The surface covered by the binder is made of β-strands and adjoining loops on a bacterial ATP synthase epsilon chain, and it mixes hydrophobic side chains with polar and charged ones. The binder is an 83-residue miniprotein that faces it with its second and third helices. All structures and outcomes here come from computation, and no affinity has been measured.

Target sequence: MADTFTLRVCTPKGIFLEQEVSEVTIPSELGEIGILPGHTSYTGLLGVGVLQYVEATGKSAKRLVVAGGFISHQNNSLLILTDVADSSETVDRDGYAGERKELQKYIETERTDTLDWQRAKASLQRVEAIDELISN

Starting binder: REELKELVEELLEEMRKAFEELRESGNFTKEELEELARQFIRRFADLFLERLDDDEDIEEAWDLFKDALAKEVREAQEKLRAQ

In silico complex, binder last:
């Protein structure tokens, strides 16, 4: 019986991460979803937030920020397609702090029914997830 | 060899037809929707990973696929709720 499965996270720049894992928790658009070894096939839309995983050889959760895309699991192989993937080791901490402040101001002062506002809201969600990643 | 963008555009045409057929069935299930989406996600990933070091097409092909599949999935989800 399998006690691990493969996690592969891809961005437009290529494979961000590929590892054997024992557990993954994924922020889908419909809520958080946990995948364990032997999990049945699943497909969904990836939300914006923190993806957590436990390496096959480790005990503690590791974390990535992901920002929209797709979730595809089958045959003990989990594929995450995401526009953005960041870990605490890859994130530009100074850049995100400035971006967060500007986005918060824009969202609070502009019309909520435009595509630009919707894009800014999504960007803020991503930046807030990064804040959570690096503050913990 | 064909460029990634051309291969993705061919995949998108197949995808549009497959999702149209699904929606026109009038009684498809959530499981059928998910299986169809999973098939195209996996096919795109195969094409994409095979061509990773290609030039300026990569980000455009990614955006084209992502936008098209998200649209098809959301339209099918709306139709499923109406059934």
């Amino acid at each position: 019986m399998a006690d691990t499965f493969t996690l592969r996270v891809c961005t437009p720049k290529g494979i961000f991460l590929e590892q054997e894992v024992s557990e993954v928790t994924i922020p889908s658009e419909l809520g958080e979803i946990g995948i364990l070894p032997g999990h049945t096939s699943y497909t969904g839309l990836l939300g914006v937030g923190v993806l957590q995983y436990v390496e096959a050889t480790g005990k503690s959760a590791k974390r990535l920020v992901v920002a929209g895309g797709f979730i595809s699991h089958q045959n003990n192989s989990l594929l995450i397609l995401t526009d953005v993937a960041d870990s605490s080791e890859t994130v530009d901490r100074d850049g995100y702090a400035g971006e967060r402040k500007e986005l918060q101001k824009y969202i609070e002062t502009e019309r909520t029914d435009t595509l630009d506002w919707q894009r800014a809201k999504a960007s803020l969600q991503r930046v807030e997830a990064i804040d959570e990643l690096i503050s913990n | 060899r064909e460029e990634l963008k051309e291969l993705v555009e061919e995949l998108l045409e197949e995808m549009r037809k497959a999702f149209e057929e699904l929606r026109e069935s009038g009684n498809f299930t959530k499981e059928e929707l998910e299986e169809l989406a999973r098939q195209f996600i996996r096919r795109f990933a195969d094409l994409f990973l095979e061509r990773l070091d290609d030039d300026e097409d990569i980000e455009e092909a990614w955006d084209l696929f992502k936008d098209a599949l998200a649209k098809e999935v959301r339209e099918a989800q709306e139709k499923l709720r109406a059934q």

At the outset, binder Ile41, Phe65 and Leu69 gather around target Phe70, while binder Trp62 lies against the target's Cys10 to Pro12, Leu81 and Thr82. Each round makes one or more replacements in the parent sequence, the best binder found up to that point, and is compared with it.

## Round 1: E34Y

In terms of predicted binding, E34Y is neither a gain nor a loss relative to the parent sequence. Glu34, in the binder's helix 2, only grazes target Thr43, and the tyrosine finds no lasting partner. The replacement is not kept.

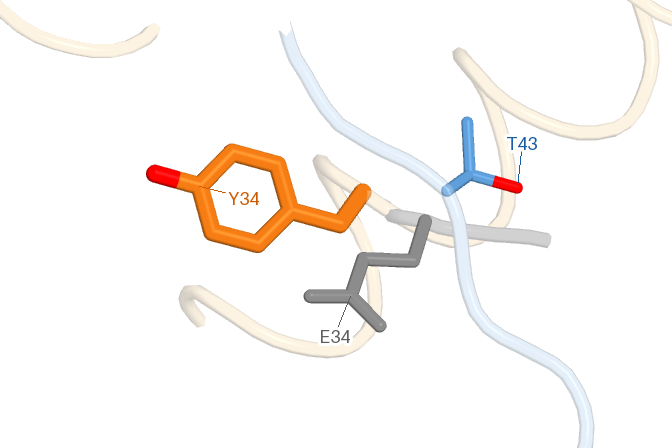
E34Y beside target Thr43, with the old side chain in gray, the new one in orange and the target in blue. The close-ups each come from a single predicted structure, whose polar contacts are dashed; some don't hold up in repeat predictions, and the text doesn't count them.

## Round 2: R74M

With R74M in place, computed binding stays level. Arg74, in binder helix 3, forms a salt bridge with target Glu29 and rests against target Leu45. Methionine keeps neither contact, which suggests that this ion pair contributes little. The parent sequence stands.

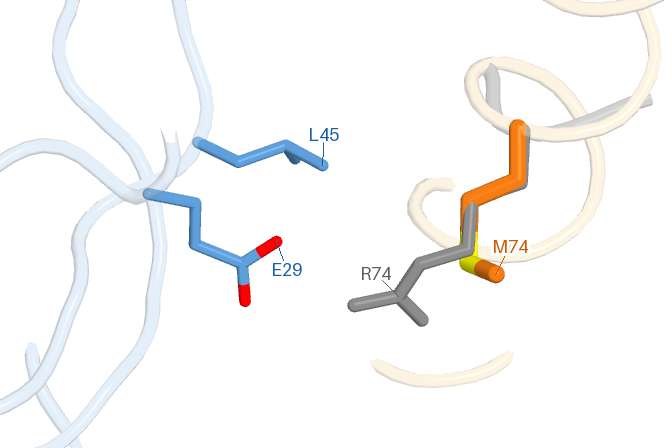
R74M with target Glu29 and Leu45.

## Round 3: A37W

If A37W is applied, binding is expected to stay flat. Ala37, in binder helix 2, just reaches target Thr43, whereas tryptophan spreads over Thr43, Gly44 and Leu45. The ring fits, but covering more surface brings no evident benefit, and alanine stays.

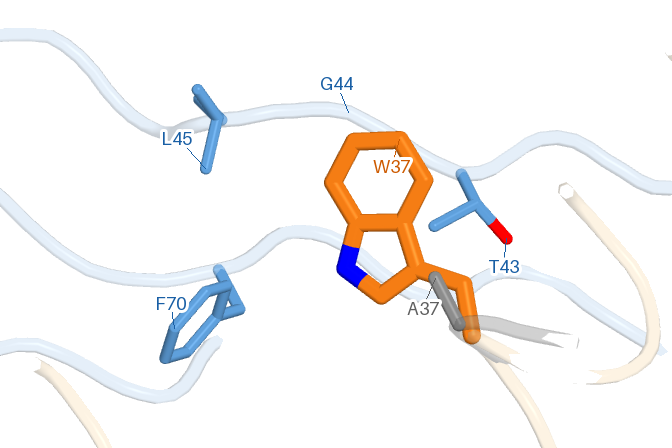
A37W with target Thr43, Gly44, Leu45 and Phe70.

## Round 4: L49M

Modelling places L49M level with the parent sequence. Leu49, in binder helix 2, contacts target Arg8 and Ile15; the more flexible methionine retains only Ile15. Meanwhile, packing against target Thr43 passes from binder Arg38 to Glu34. The replacement is dropped.

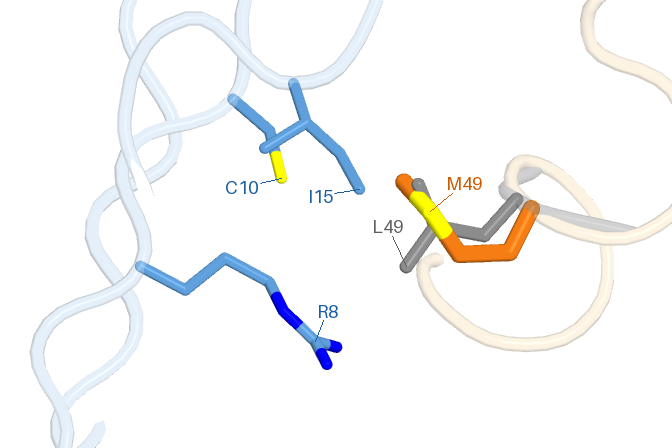
L49M with target Arg8, Cys10 and Ile15.

## Round 5: I41V/L52M/L69M/R74E

With I41V/L52M/L69M/R74E, the binder plausibly binds about as well as before, according to the prediction. Binder Val41 keeps target Phe70 and adds Thr43, and Met52, in a binder loop, extends from target Gly14 to Cys10 and Ile15. Against this, binder Met69 nearly loses Phe70, and Glu74 gives up target Glu29 and Leu45. Gains and losses may cancel, and none of the replacements is kept.

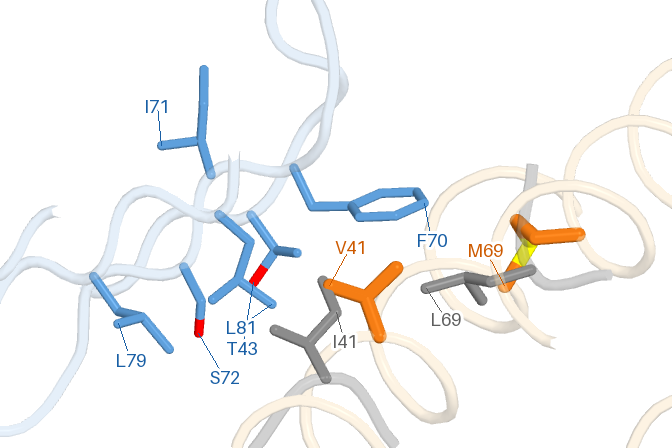
I41V and L69M with target Thr43, Phe70, Ser72 and Leu81.

## Round 6: E59D

For predicted binding, E59D is a step backward from the parent sequence. Glu59, in binder helix 3, only brushes target Pro12, yet the variant cannot be placed reliably on the target. So faint a contact does not explain the loss, although aspartate's poorer helix propensity may contribute. Glutamate stays.

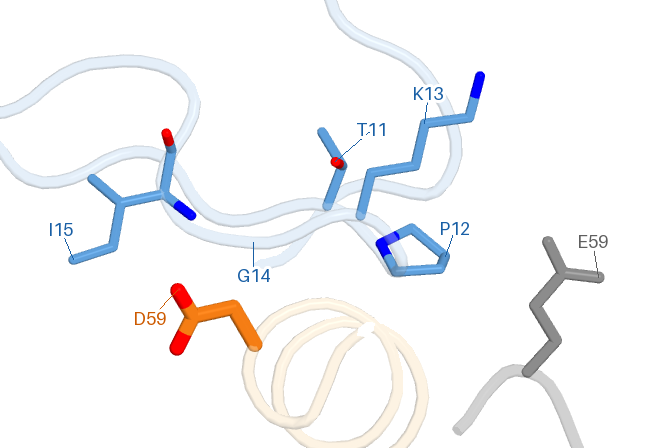
E59D laid onto the earlier design's pose, near target Thr11 to Ile15.

## Round 7: R43A

With R43A in place, modelled binding holds steady. Neither arginine nor alanine at this position in binder helix 2 makes a persistent target contact. Binder Phe48 picks up target Thr11, to no apparent effect, and the parent sequence is unchanged.

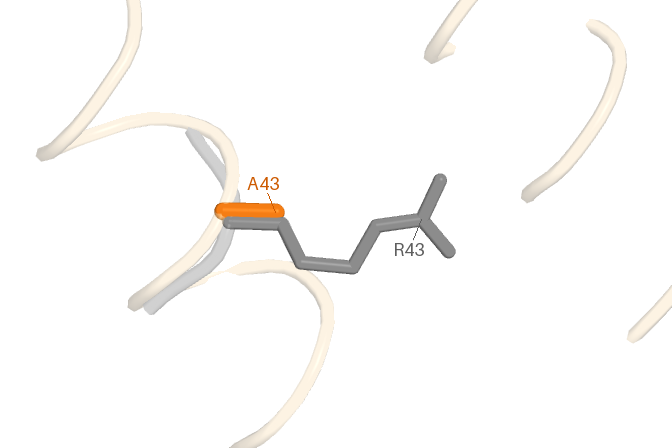
R43A, with no target residue close enough to be drawn.

## Round 8: F48W

If F48W is applied, binding is predicted to go up. Phe48, in binder helix 2, touches only target Pro12, while tryptophan lies against Cys10, Thr11, Pro12 and Leu81. Binder Trp62 also gains target Phe70. The broader ring probably covers this largely nonpolar patch more completely. F48W enters the parent sequence.

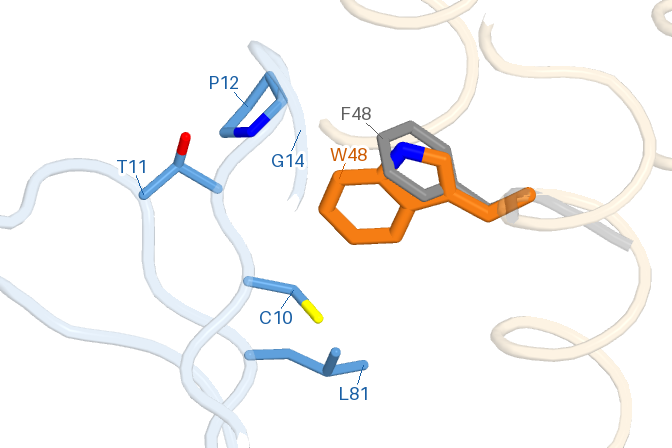
F48W with target Cys10, Thr11, Pro12, Gly14 and Leu81.

## Round 9: A37R

The calculation puts A37R below the parent sequence. Alanine's faint contact with target Thr43 gives way to an equally faint one with Leu45. Elsewhere, binder Arg38 loses a hydrogen bond to Thr43, and binder Trp62 and Lys66 lose packing against target Gly69 and Asp83, respectively. Since tryptophan was tolerated here, charge seems a likelier cause than bulk. Alanine is retained.

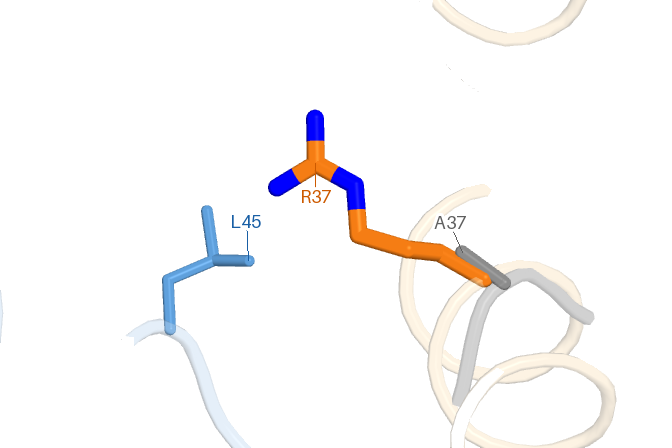
A37R near target Leu45, with the old binder laid onto the new pose.

## Round 10: A37K/L69I/A70P/V73A

With A37K/L69I/A70P/V73A, the binder is predicted to bind far worse, and its position becomes uncertain. In the parent sequence, binder Leu69 and Val73 cover target Phe70 and Leu45, while binder Ala37 and Ala70 lie at the edge of contact. Proline could disrupt helix 3, and lysine again puts a charge at position 37, but the causes cannot be separated. The set is discarded.

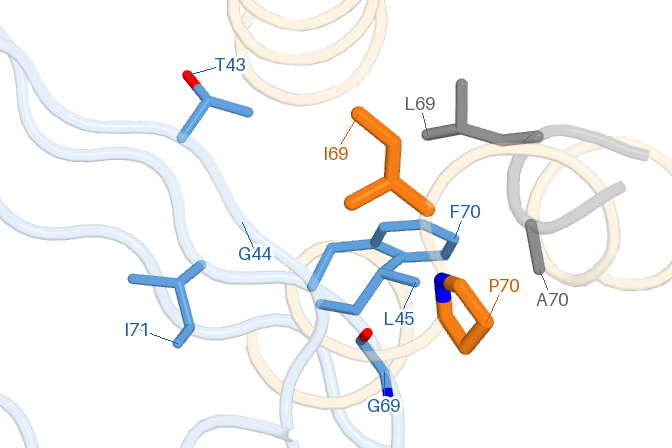
L69I and A70P laid onto the earlier design's pose, near target Leu45, Gly69 and Phe70.

## Round 11: I41W

In terms of computed binding, I41W is a large step backward. Ile41, in binder helix 2, sits against target Phe70 and Ser72, and with tryptophan no dependable arrangement of the complex emerges. Valine was accommodated in round 5, so the site probably lacks room for a large ring. Isoleucine stays.

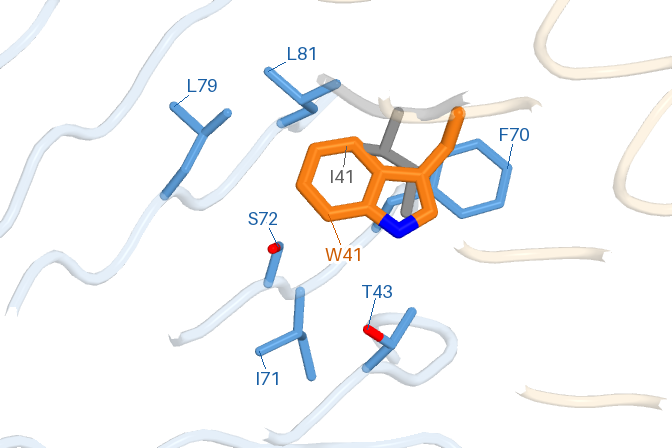
I41W with target Thr43, Phe70, Ser72, Leu79 and Leu81.

## Round 12: E2K/I41V/R42E/W48V

With E2K/I41V/R42E/W48V in place, predicted binding stays level. Binder position 2 makes no lasting contact either way, and Val41 keeps target Phe70 while exchanging Ser72 for Leu81. Binder Glu42 trades arginine's hydrogen bond to the target Ser77 backbone for a salt bridge with target Arg8. Binder Val48 loses the tryptophan's contacts, but binder Trp62 and Ile58 take up target Cys10 to Pro12. These shifts may compensate for the missing ring. The parent sequence stands.

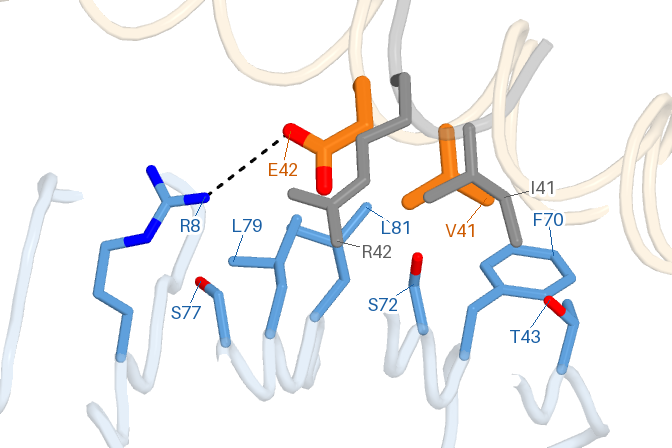
I41V and R42E with target Arg8, Phe70, Ser77 and Leu81.

## Round 13: R74V

If R74V is applied, binding is expected to go down. Valine loses target Glu29 and Leu45, although binder Arg42 and Leu52 gain contacts with target Gln74 and Ile15. Methionine lost the same partners without penalty in the starting binder, so the trouble may lie in valine's β-branched side chain, which suits a helix less well. Arginine is kept.

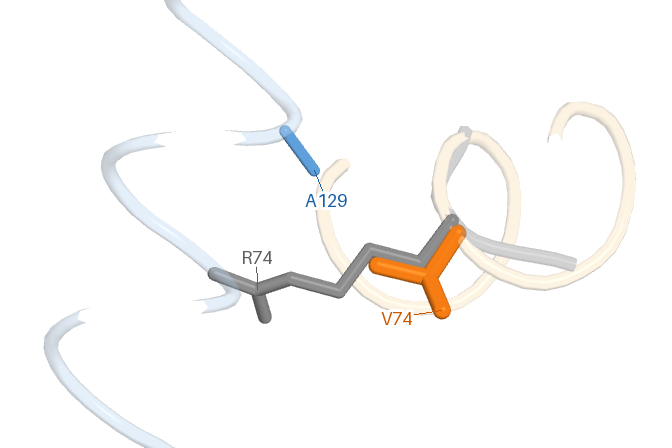
R74V near target Ala129, with the old binder laid onto the new pose.

## Round 14: R74G

Modelling ranks R74G below the parent sequence and leaves its placement in doubt. Glycine has no side chain to offer target Glu29 or Leu45, and it tends to destabilize helices. Taken together, the variants at binder position 74 suggest that helix propensity matters more than the salt bridge. Arginine again stays.

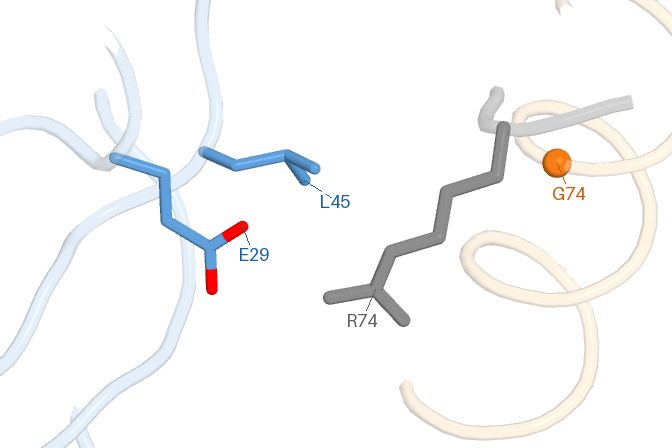
R74G with target Glu29 and Leu45.

## Round 15: R42H

With R42H, the binder is predicted to bind far better. Arg42, in binder helix 2, hydrogen-bonds to the backbone of target Ser77, whereas histidine bonds to Ser72. Binder Glu34 also gains a hydrogen bond to the target Thr43 backbone, and binder Leu49 and Ile58 reach target Cys10 and Pro12. The compact ring may let the helix settle more closely, though the contacts only partly explain so large a gain. R42H is carried forward.

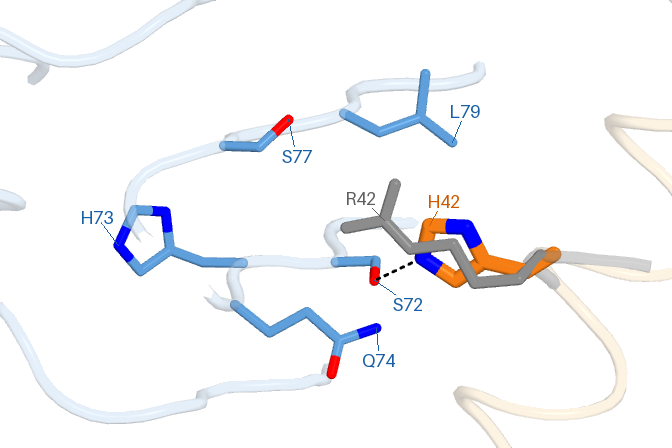
R42H with target Ser72, His73, Gln74, Ser77 and Leu79.

## Round 16: R38Q/A45Y/A70S/V73I

For modelled binding, R38Q/A45Y/A70S/V73I is an improvement over the parent sequence. In binder helix 2, Gln38 preserves arginine's contacts with target Thr43 and Gln74 and adds hydrogen bonds to Ser72 and the His73 backbone, as suits an amide that can both donate and accept. Binder Tyr45 lies against target Arg8 and Leu79, where alanine hardly reached the surface.

In binder helix 3, Ile73 adds target Phe70 to valine's contact with Leu45, while Ser70 remains marginal. Binder His42 gains a hydrogen bond to target Gln74, and binder Trp48 shifts its packing from target Thr11 and Pro12 toward Gly14. No replacement can be credited individually, and all are kept.

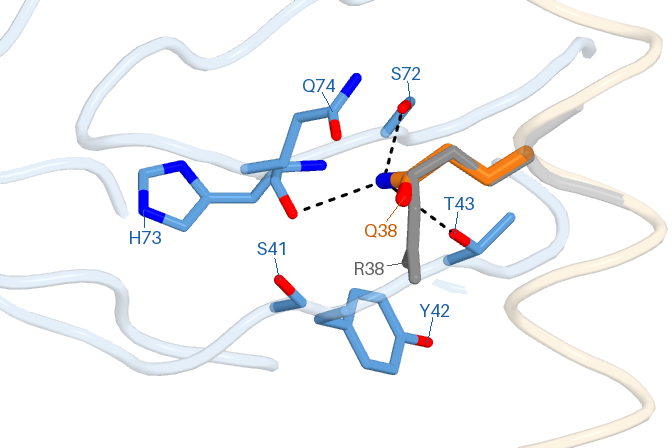
R38Q with target Thr43, Ser72, His73 and Gln74.

## Round 17: W48Y/I58L/W62R/I73V

With W48Y/I58L/W62R/I73V in place, computed binding falls sharply, and no trustworthy model of the complex results. In the parent sequence, binder Trp48, Ile58 and Trp62 surround target Pro12, and binder Ile73 spans target Leu45 and Phe70. Trp62 also covers target Gly69, Phe70, Leu81 and Thr82 and hydrogen-bonds to Asp83. Putting arginine on that largely nonpolar surface is a plausible cause, but it is not tested alone. The set is dropped.

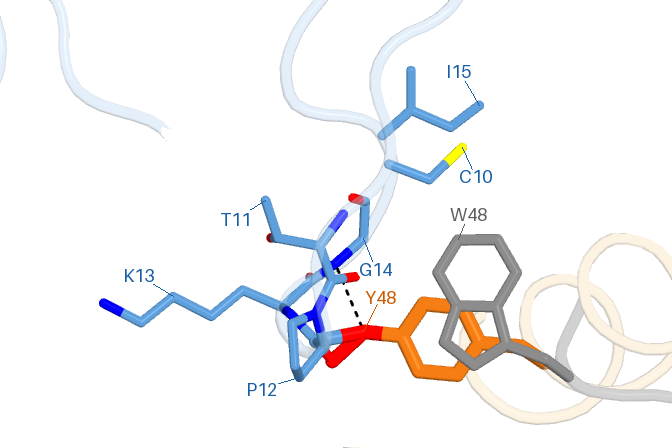
W48Y with target Cys10 to Ile15.

## Round 18: I73W

If I73W is applied, binding is predicted to stay flat. The binder's tryptophan keeps target Leu45 and exchanges Phe70 for Thr43 and Gly44. As in round 3, a large ring on this stretch brings no evident advantage. Isoleucine stays.

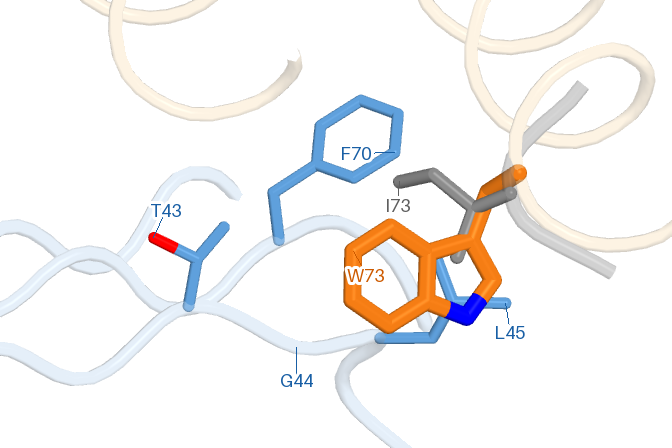
I73W with target Thr43, Gly44, Leu45 and Phe70.

## The resulting binder

The best design is the product of round 16 and carries R38Q/R42H/A45Y/F48W/A70S/V73I. It is predicted to bind far better than the starting binder, and its interface is modelled with confidence.

Final binder: REELKELVEELLEEMRKAFEELRESGNFTKEELEELAQQFIHRFYDLWLERLDDDEDIEEAWDLFKDALSKEIREAQEKLRAQ

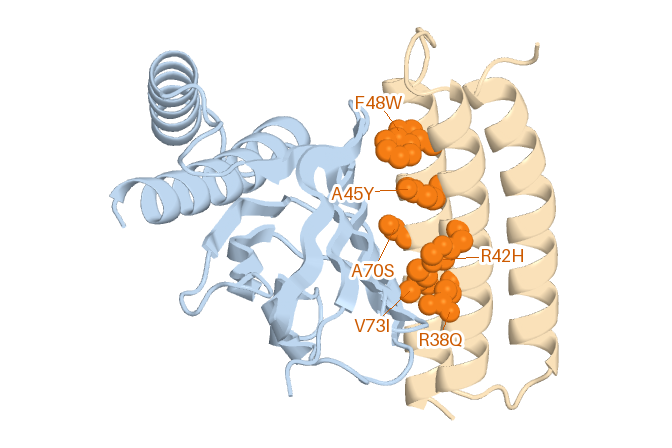
The final complex, with the target in pale blue, the binder in pale orange and side chains that differ from the start as orange spheres.

The predictions favor a hydrophobic center around target Phe70, supplied by binder Ile41, Trp62, Phe65, Leu69 and Ile73, with a modest aliphatic side chain at position 41. Beside it, they favor broad aromatic cover near target Cys10 and Pro12: Trp48 improves on phenylalanine, and Trp62 is present in every well-ranked design. At the polar patch around target Thr43, Ser72 and Gln74, they favor compact hydrogen-bonding side chains. Binder His42 has the clearest support, while Gln38 is supported only as part of a group, as is Tyr45 against target Arg8 and Leu79.

The same predictions argue against tryptophan at binder position 41, arginine at 37, aspartate at 59, and valine or glycine at 74. Proline within helix 3 and arginine at 62 are suspect, though each appears only in combination. Extra bulk over target Thr43 to Leu45 brings no computed gain, so the predictions favor well-fitted side chains on stable helices over added contact area alone.